**Researcher:** This site on bacterial lipoyl synthase is mostly loops, with nonpolar side chains scattered among charged ones, so a binder must cover greasy patches without stranding a charge away from water.

The target is: MNSLRVSQILSQLGATTVCQHAQCPNIARCFLEGQATFMILGSTCTRQCRFCAVYKSDARPLSVDMDEPSRIREAVRLMNLSYVVITSVTRDDLPDAGSLSFVRTIEAVRSLSKDIKIEVLIPDFQGKALSLKRVLDAGPDVLAHNLETVERLYKDVRPQANYRLSLRLLSQVKEGNLKILTKSSLMLGLGETREELIAALQDLQKCGCDILTLGQYLAPSKNHYPVQEFISREQFKEYEEIAYDLGFKSVMSGPLVRSSYRAQEAYNNSINPNFQIPNPKQIPISKF

The starting 87-residue minibinder is: MGFEEEKKQMLKWLRALFKELKRLYHRLKRKWDKGTATRGEVEKFEDRYYEQDQLLQYFEKMYGKHPEVDKMKEILKEYKEFLKELQ

A model of the two together, with the target as the first chain:
């Protein structure tokens, strides 16, 4: 399925994918492999993260659209997807921080087929335990929450977020449901040191995080936090090796990697490393 | 991923972004000439220009000079001049 046909389907249904908005280089490969990432709860984020490509406006976030889960279900059906990632902007304005919309969307997709794997990429829900519990009870296969950067840089990059809260959220997933794989991502080149990155990986491993992605930060505009460093291929390879040595089950580390990058492959590697199915287009590291 | 395969994937990314940037440029230039361009459209074009330029710099840092990248950089000079006009 090519990007034009996907665009037509999504436009007709009023569904939004992250890859189309970000002009992701992997869009054709993701759809060919039966994967897509859907954004729910609108496009207006309630936080002012300096790295995020999400459009900011003066308008208040829209009310919850109760038809959105069914539109996503229909998009998943028409696109014949086997792996679905659901994410949202941060909705601190909502009493549940958006958790019910995640639940409704998980349930809608589950109604199509139990064979479809579902990953959710959630905000921190302001640490609201009930919000996390609702999503866990809905039973996604993977729950992702991005750490994004090292602790020192949070005040400059994510001033409305909390490094320790994000780690606690990931730990709570494991306390609540051991069947759910956890996933986190960091963007590199924001000014972190090697030692700070290794410390963040250790913090994630202590939380029981299963899947790690590391990619290059690229600023979405001149008004976003500037790129401080372009990370070399050798550095990405080194960090990948360190992460595996620490005990992560699946690591994607490289200049093309994004948080939803090859999510189905990362999931498969995490549950059965001996039957890893390499992406034919990216052979060299696919054996693990 | 091997060096040559990674380079090819990065070129695919550059091409995809560049195709969209060209489409935005031509649409915005027509609207600007008619007096119907909006500030949001100008900002979108500026953001895509910045993103393209940044990725070209990243490509050269990682993989060195490339004729296709050089051609994109020449066209971006025109887009940069258009951005100055839009101020």
């Amino acid at each position: 399925m090519n990007s034009l046909r996907v665009s037509q389907i999504l436009s007709q249904l009023g569904a939004t994918t992250v890859c189309q908005h970000a002009q992701c280089p992997n869009i054709a490969r993701c759809f060919l492999e039966g994967q897509a990432t859907f954004m729910i709860l609108g496009s207006t984020c309630t936080r002012q993260c300096r790295f995020c490509a999400v459009y900011k406006s003066d308008a208040r976030p829209l009310s919850v659209d109760m038809d959105e889960p069914s539109r996503i279900r229909e998009a998943v059906r028409l696109m014949n997807l086997s792996y679905v990632v659901i994410t949202s902007v941060t909705r601190d304005d909502l009493p549940d921080a958006g958790s019910l919309s995640f639940v409704r969307t998980i349930e809608a997709v589950r109604s199509l087929s139990k064979d479809i794997k579902i990953e959710v990429l959630i905000p921190d829900f302001q640490g609201k335990a009930l919000s996390l519990k609702r999503v866990l009870d809905a039973g996604p296969d993977v729950l992702a929450h991005n750490l994004e950067t090292v602790e020192r840089l949070y005040k400059d990059v994510r001033p409305q977020a909390n490094y320790r809260l994000s780690l606690r959220l990931l730990s709570q997933v494991k306390e609540g449901n051991l069947k759910i794989l956890t996933k986190s991502s960091l963007m590199l080149g924001l000014g972190e040191t090697r030692e700070e990155l290794i410390a963040a990986l250790q913090d994630l491993q202590k939380c029981g995080c299963d899947i790690l992605t590391l990619g290059q930060y690229l600023a979405p505009s001149k008004n976003h936090y500037p790129v401080q460093e372009f990370i070399s291929r050798e550095q990405f390879k080194e960090y990948e090796e360190i992460a595996y040595d620490l005990g992560f089950k699946s690591v994607m580390s490289g200049p093309l990697v994004r948080s939803s990058y090859r999510a189905q492959e990362a999931y498969n590697n995490s549950i059965n490393p001996n039957f890893q199915i390499p992406n034919p287009k990216q052979i060299p590291i696919s054996k693990f | 991923m091997g060096f040559e395969e990674e380079k090819k994937q990065m070129l695919k990314w550059l091409r995809a972004l560049f195709k969209e940037l060209k489409r935005l440029y031509h649409r915005l230039k027509r609207k600007w000439d008619k007096g119907t361009a909006t500030r949001g459209e100008v900002e979108k074009f500026e953001d895509r220009y910045y993103e393209q330029d940044q990725l070209l710099q990243y490509f050269e840092k990682m993989y060195g000079k490339h004729p296709e990248v050089d051609k994109m950089k020449e066209i971006l000079k025109e887009y940069k001049e258009f951005l100055k006009e839009l101020q």

**Modeller:** Two binder helices face the site. All structures and outcomes here are computed, with no experiment behind them. Each round is compared with the parent sequence, the best design so far.

**Researcher:** Binder Met10 rests on target Leu256, and binder Asp47 on target Ser221. Do M10E and D47E together damage the interface?

**Modeller:** Yes, predicted binding suffers greatly. No reliable pose emerges, and both are discarded. Burying a charge against leucine is a plausible cause, but neither mutation is tested alone.

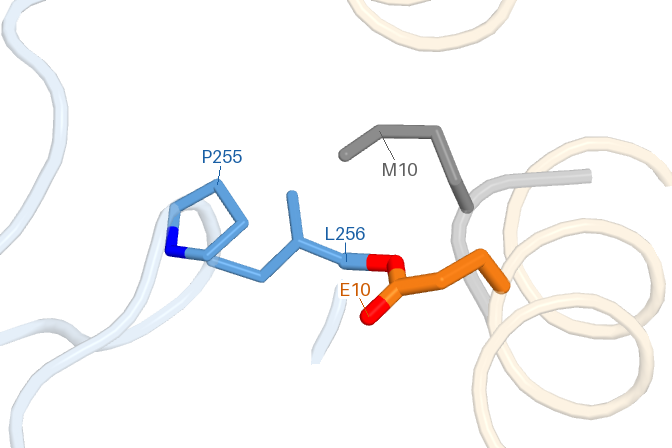
M10E beside target Pro255 and Leu256, with the old side chain gray, the new one orange and target residues blue. Each close-up shows one of several predicted models, with close polar atoms joined by dashes; the text goes by what most predictions agree on, which may be fewer bonds.

**Researcher:** Binder Leu17 grazes target Ala22 and Gln23, while binder Glu46 forms a salt bridge with target Lys222. What is the effect of L17V with E46A?

**Modeller:** Neutral, by prediction, so neither is kept. Valine just brushes Gln23, and alanine makes no lasting contact, suggesting that the salt bridge is dispensable.

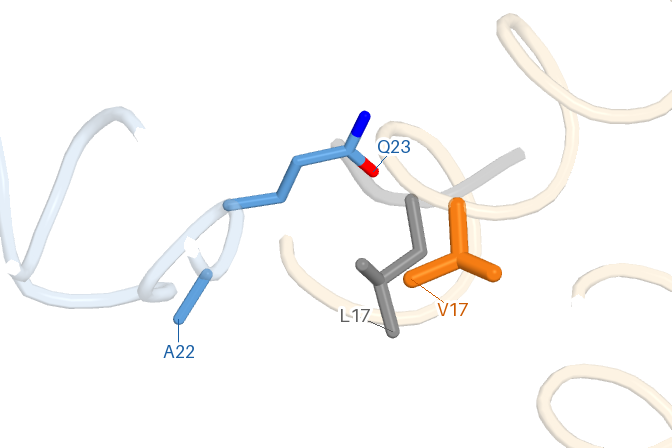
L17V near target Ala22 and Gln23.

**Researcher:** Binder Lys22 has no lasting partner on the target. Could K22R tighten the hold?

**Modeller:** No, the modelled hold stays similar, and the parent sequence stands. Arginine finds no partner either, which probably explains it. Elsewhere, binder Trp13 loses touch with target Arg258.

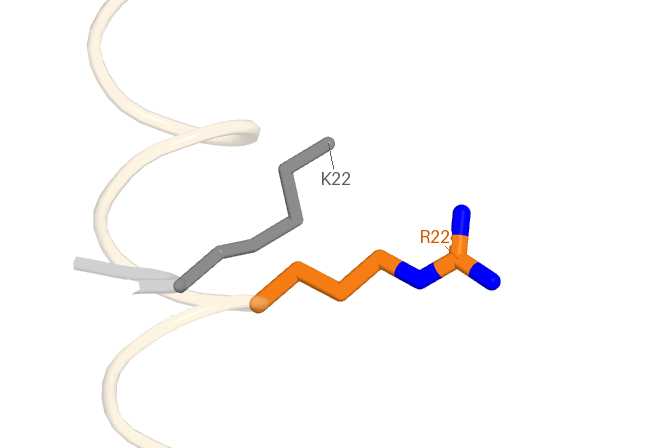
K22R, with no target residue near enough to draw.

**Researcher:** Binder Met1 lies against target Leu256, and binder Phe3 against target Arg233. Do M1Q and F3L harm the interface?

**Modeller:** No, binding is expected to hold, though neither is retained. Glutamine lets go of the target, leucine still meets Arg233, and binder Arg48 gains a hydrogen bond to target Gln23. Neither original side chain appears essential.

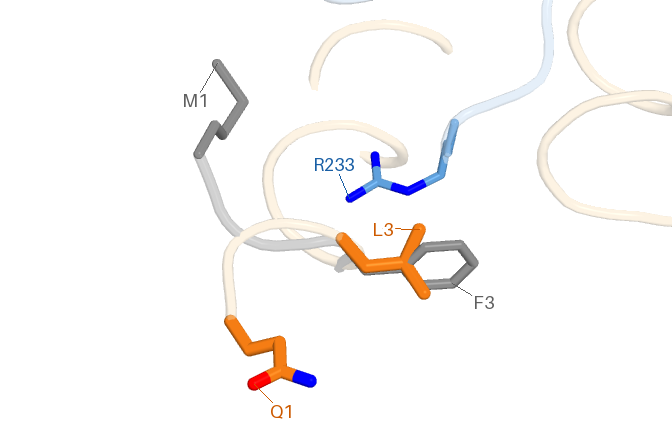
M1Q and F3L with target Arg233, the old binder overlaid on the new pose.

**Researcher:** Binder Gln9 touches target Leu256, and binder Tyr50 covers target Ala219, Ser221 and Lys222. What is the effect of Q9E with Y50F?

**Modeller:** Positive, in the prediction, and both enter the parent sequence. Each keeps its contacts, while binder Glu51 settles against target Pro220 and binder Glu46 stops leaning on target Lys222. Glutamate may suit this arginine-rich site, and a ring without a hydroxyl may be easier to bury, but the credit cannot be divided.

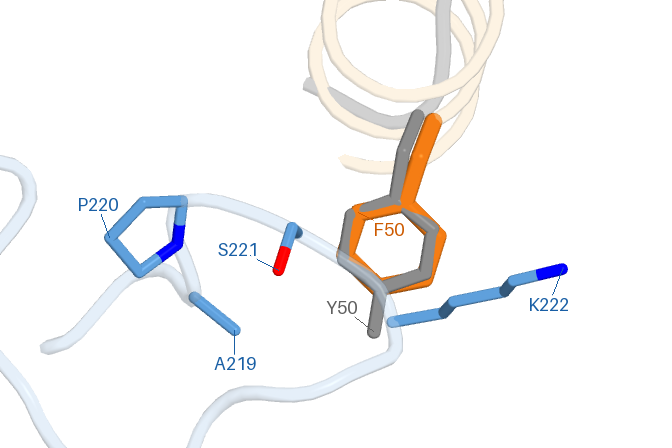
Y50F beside target Ala219, Pro220, Ser221 and Lys222.

**Researcher:** Binder Glu20, on the first helix, only skims target Gln23. Could E20H give a tighter hold?

**Modeller:** Yes, a tighter hold is predicted, and the mutation is kept. Histidine lies against Gln23 and hydrogen-bonds to it. Its ring can donate or accept a hydrogen bond, which probably suits that neutral amide.

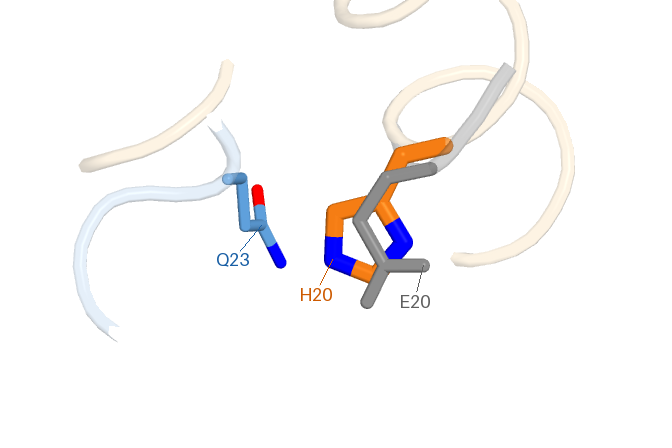
E20H beside target Gln23.

**Researcher:** Binder Lys12 brushes target Pro25. Does K12E damage the interface?

**Modeller:** No, computed binding holds, and the parent sequence stays. Glutamate also brushes Pro25, which binder Ala16 now meets. Binder Glu9 gains a salt bridge to target Arg29, but binder Glu5 loses one to target Arg262, and binder Trp13 leaves target Arg258. These shifts may cancel.

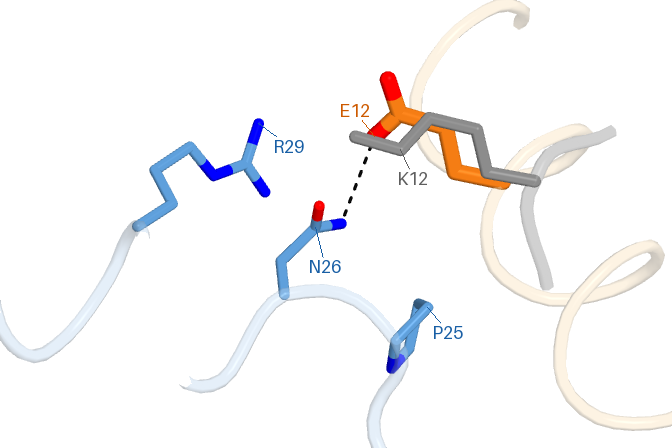
K12E near target Pro25, Asn26 and Arg29.

**Researcher:** Binder Phe3 leans on target Arg233. What does F3Q do to binding?

**Modeller:** Neutral is the prediction, so phenylalanine remains. Glutamine reaches Arg233 just as leucine does, suggesting that this contact needs no aromatic ring. Binder Glu5 again loses its bridge to target Arg262, at no apparent cost.

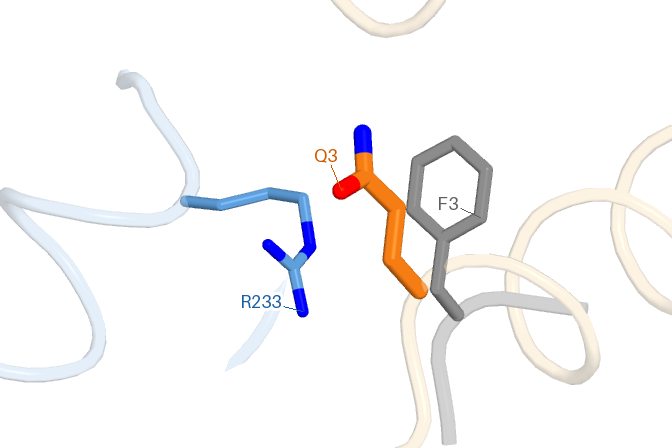
F3Q beside target Arg233.

**Researcher:** Binder Phe50 and Glu51 together cover the target loop from Ala219 to Lys222. Could F50Q with E51K strengthen the hold?

**Modeller:** No, the predicted hold is far looser, with no dependable pose, and both are dropped. Losing the ring could uncover the loop, and the added positive charge could repel this basic site. Their effects are not separated here.

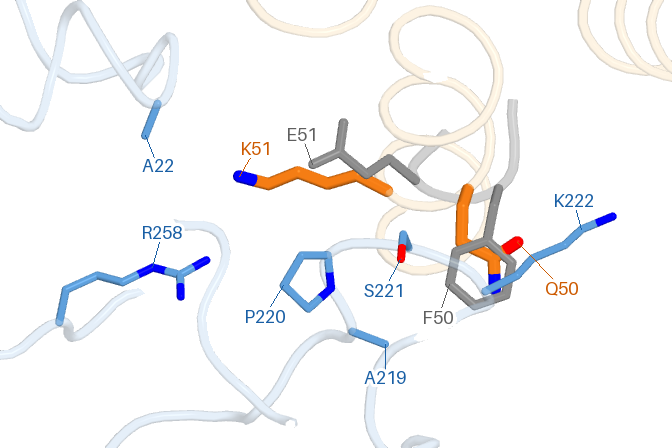
F50Q and E51K with target Ala22, Ala219, Pro220, Ser221, Lys222 and Arg258.

**Researcher:** Does F50L alone hurt the interface, where the binder's ring spans target Ala219, Ser221 and Lys222?

**Modeller:** Yes, modelled binding suffers badly, so phenylalanine stays. Leucine misses Ala219, binder Trp13 loses target Leu218, and binder Glu5 loses target Arg262. New contacts do not compensate: binder Glu9 pairs with target Arg29, binder Met10 meets target Pro255, and binder Tyr58 hydrogen-bonds to the backbone of target Ile231. The loop seems to need a broad, flat ring more than hydrophobicity alone.

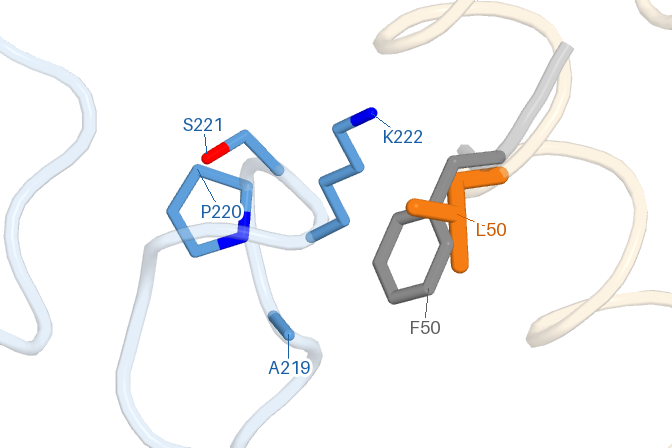
F50L beside target Ala219, Pro220, Ser221 and Lys222.

**Researcher:** Binder Lys61, on the second helix, rests against target Phe230. What is the effect of K61F?

**Modeller:** Positive, as computed, and it joins the parent sequence. Phenylalanine keeps that contact and extends to target Ile231 and Ser232. It probably covers this largely nonpolar patch more fully, without the cost of pulling a charge out of water.

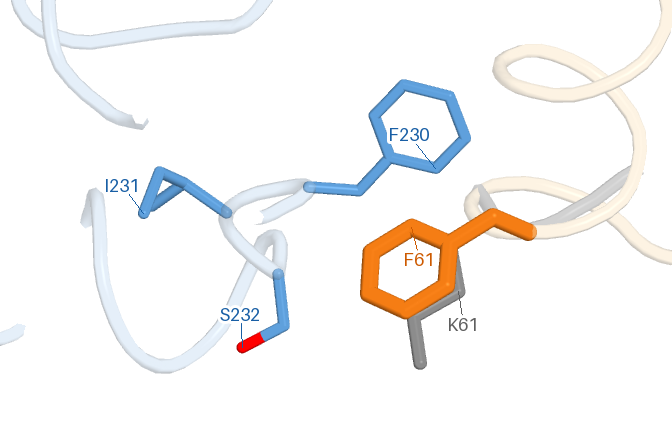
K61F beside target Phe230, Ile231 and Ser232.

**Researcher:** Binder Gly2, in the opening loop, grazes target Arg233. Could G2S tighten the hold?

**Modeller:** No, the expected hold is similar, and glycine stays. Serine makes the same glancing contact, probably too peripheral to matter.

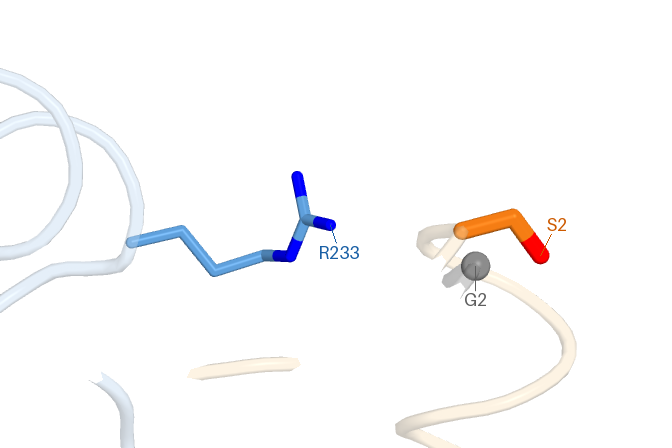
G2S near target Arg233.

**Researcher:** Binder Glu5 now skims target Arg29, and binder Phe50 still covers target Ala219, Ser221 and Lys222. Do E5S and F50L damage the interface?

**Modeller:** Yes, predicted binding suffers, and neither is kept. Serine has no stable contact, leucine retains only Ser221, and binder Glu51 loses target Pro220. The earlier F50L round points to the missing ring, though the contribution of E5S is unknown.

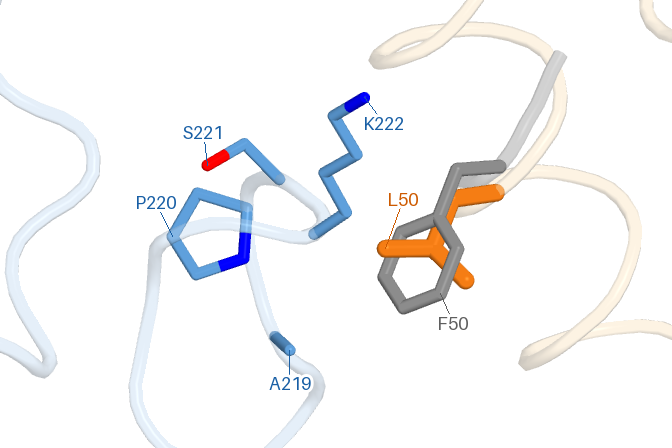
F50L with target Ala219, Pro220, Ser221 and Lys222.

**Researcher:** In this parent sequence, binder Lys12 makes no persistent target contact. What is the effect of K12E here?

**Modeller:** Neutral, by prediction, so lysine remains. Glutamate only just reaches target Pro25, and this marginal position seems to accept either charge.

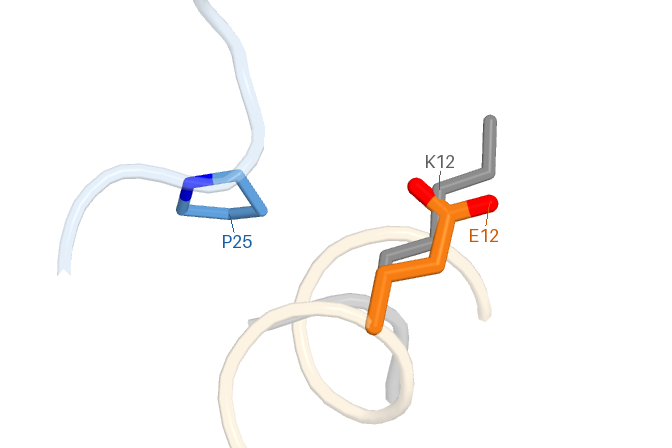
K12E near target Pro25.

**Researcher:** Which design is best overall?

**Modeller:** The one carrying Q9E, E20H, Y50F and K61F. Its interface is confidently modelled, and it is predicted to bind far better than the starting design.

Its sequence is: MGFEEEKKEMLKWLRALFKHLKRLYHRLKRKWDKGTATRGEVEKFEDRYFEQDQLLQYFEFMYGKHPEVDKMKEILKEYKEFLKELQ

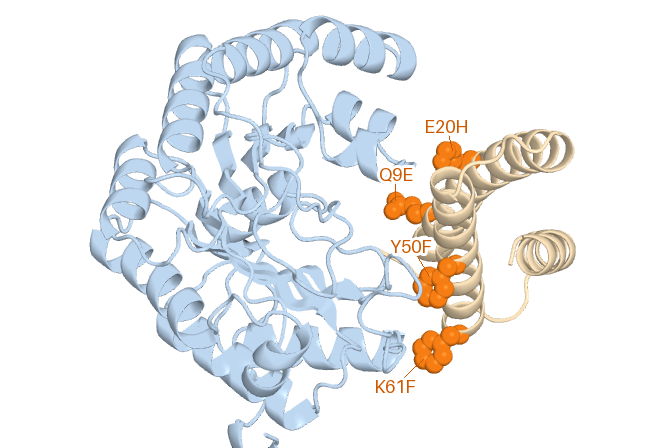
The whole final complex, with the target pale blue, the binder pale orange and side chains that differ from the start as orange spheres.

**Researcher:** What does this target want from a binder?

**Modeller:** The predictions favor a nonpolar center with polar partners around it. On the binder's first helix, Met10 and Trp13 together cover target Pro25, Leu218, Pro255 and Leu256. Binder Glu6 and Glu9 pair with target Arg233 and Arg29 respectively, and binder His20 hydrogen-bonds to target Gln23.

On the second helix, they favor aromatic rings at binder positions 50 and 61, over the target's Ala219 to Lys222 loop and Phe230 patch. Binder Gln54 and Tyr58 add hydrogen bonds to the target backbone, although neither is varied. Binder positions 2, 3, 12 and 22 tolerate the substitutions tried, without gain.

The predictions argue against leucine at binder position 50. Less certainly, because these come only from paired mutations, they also disfavor glutamine there, glutamate at position 10 and lysine at position 51.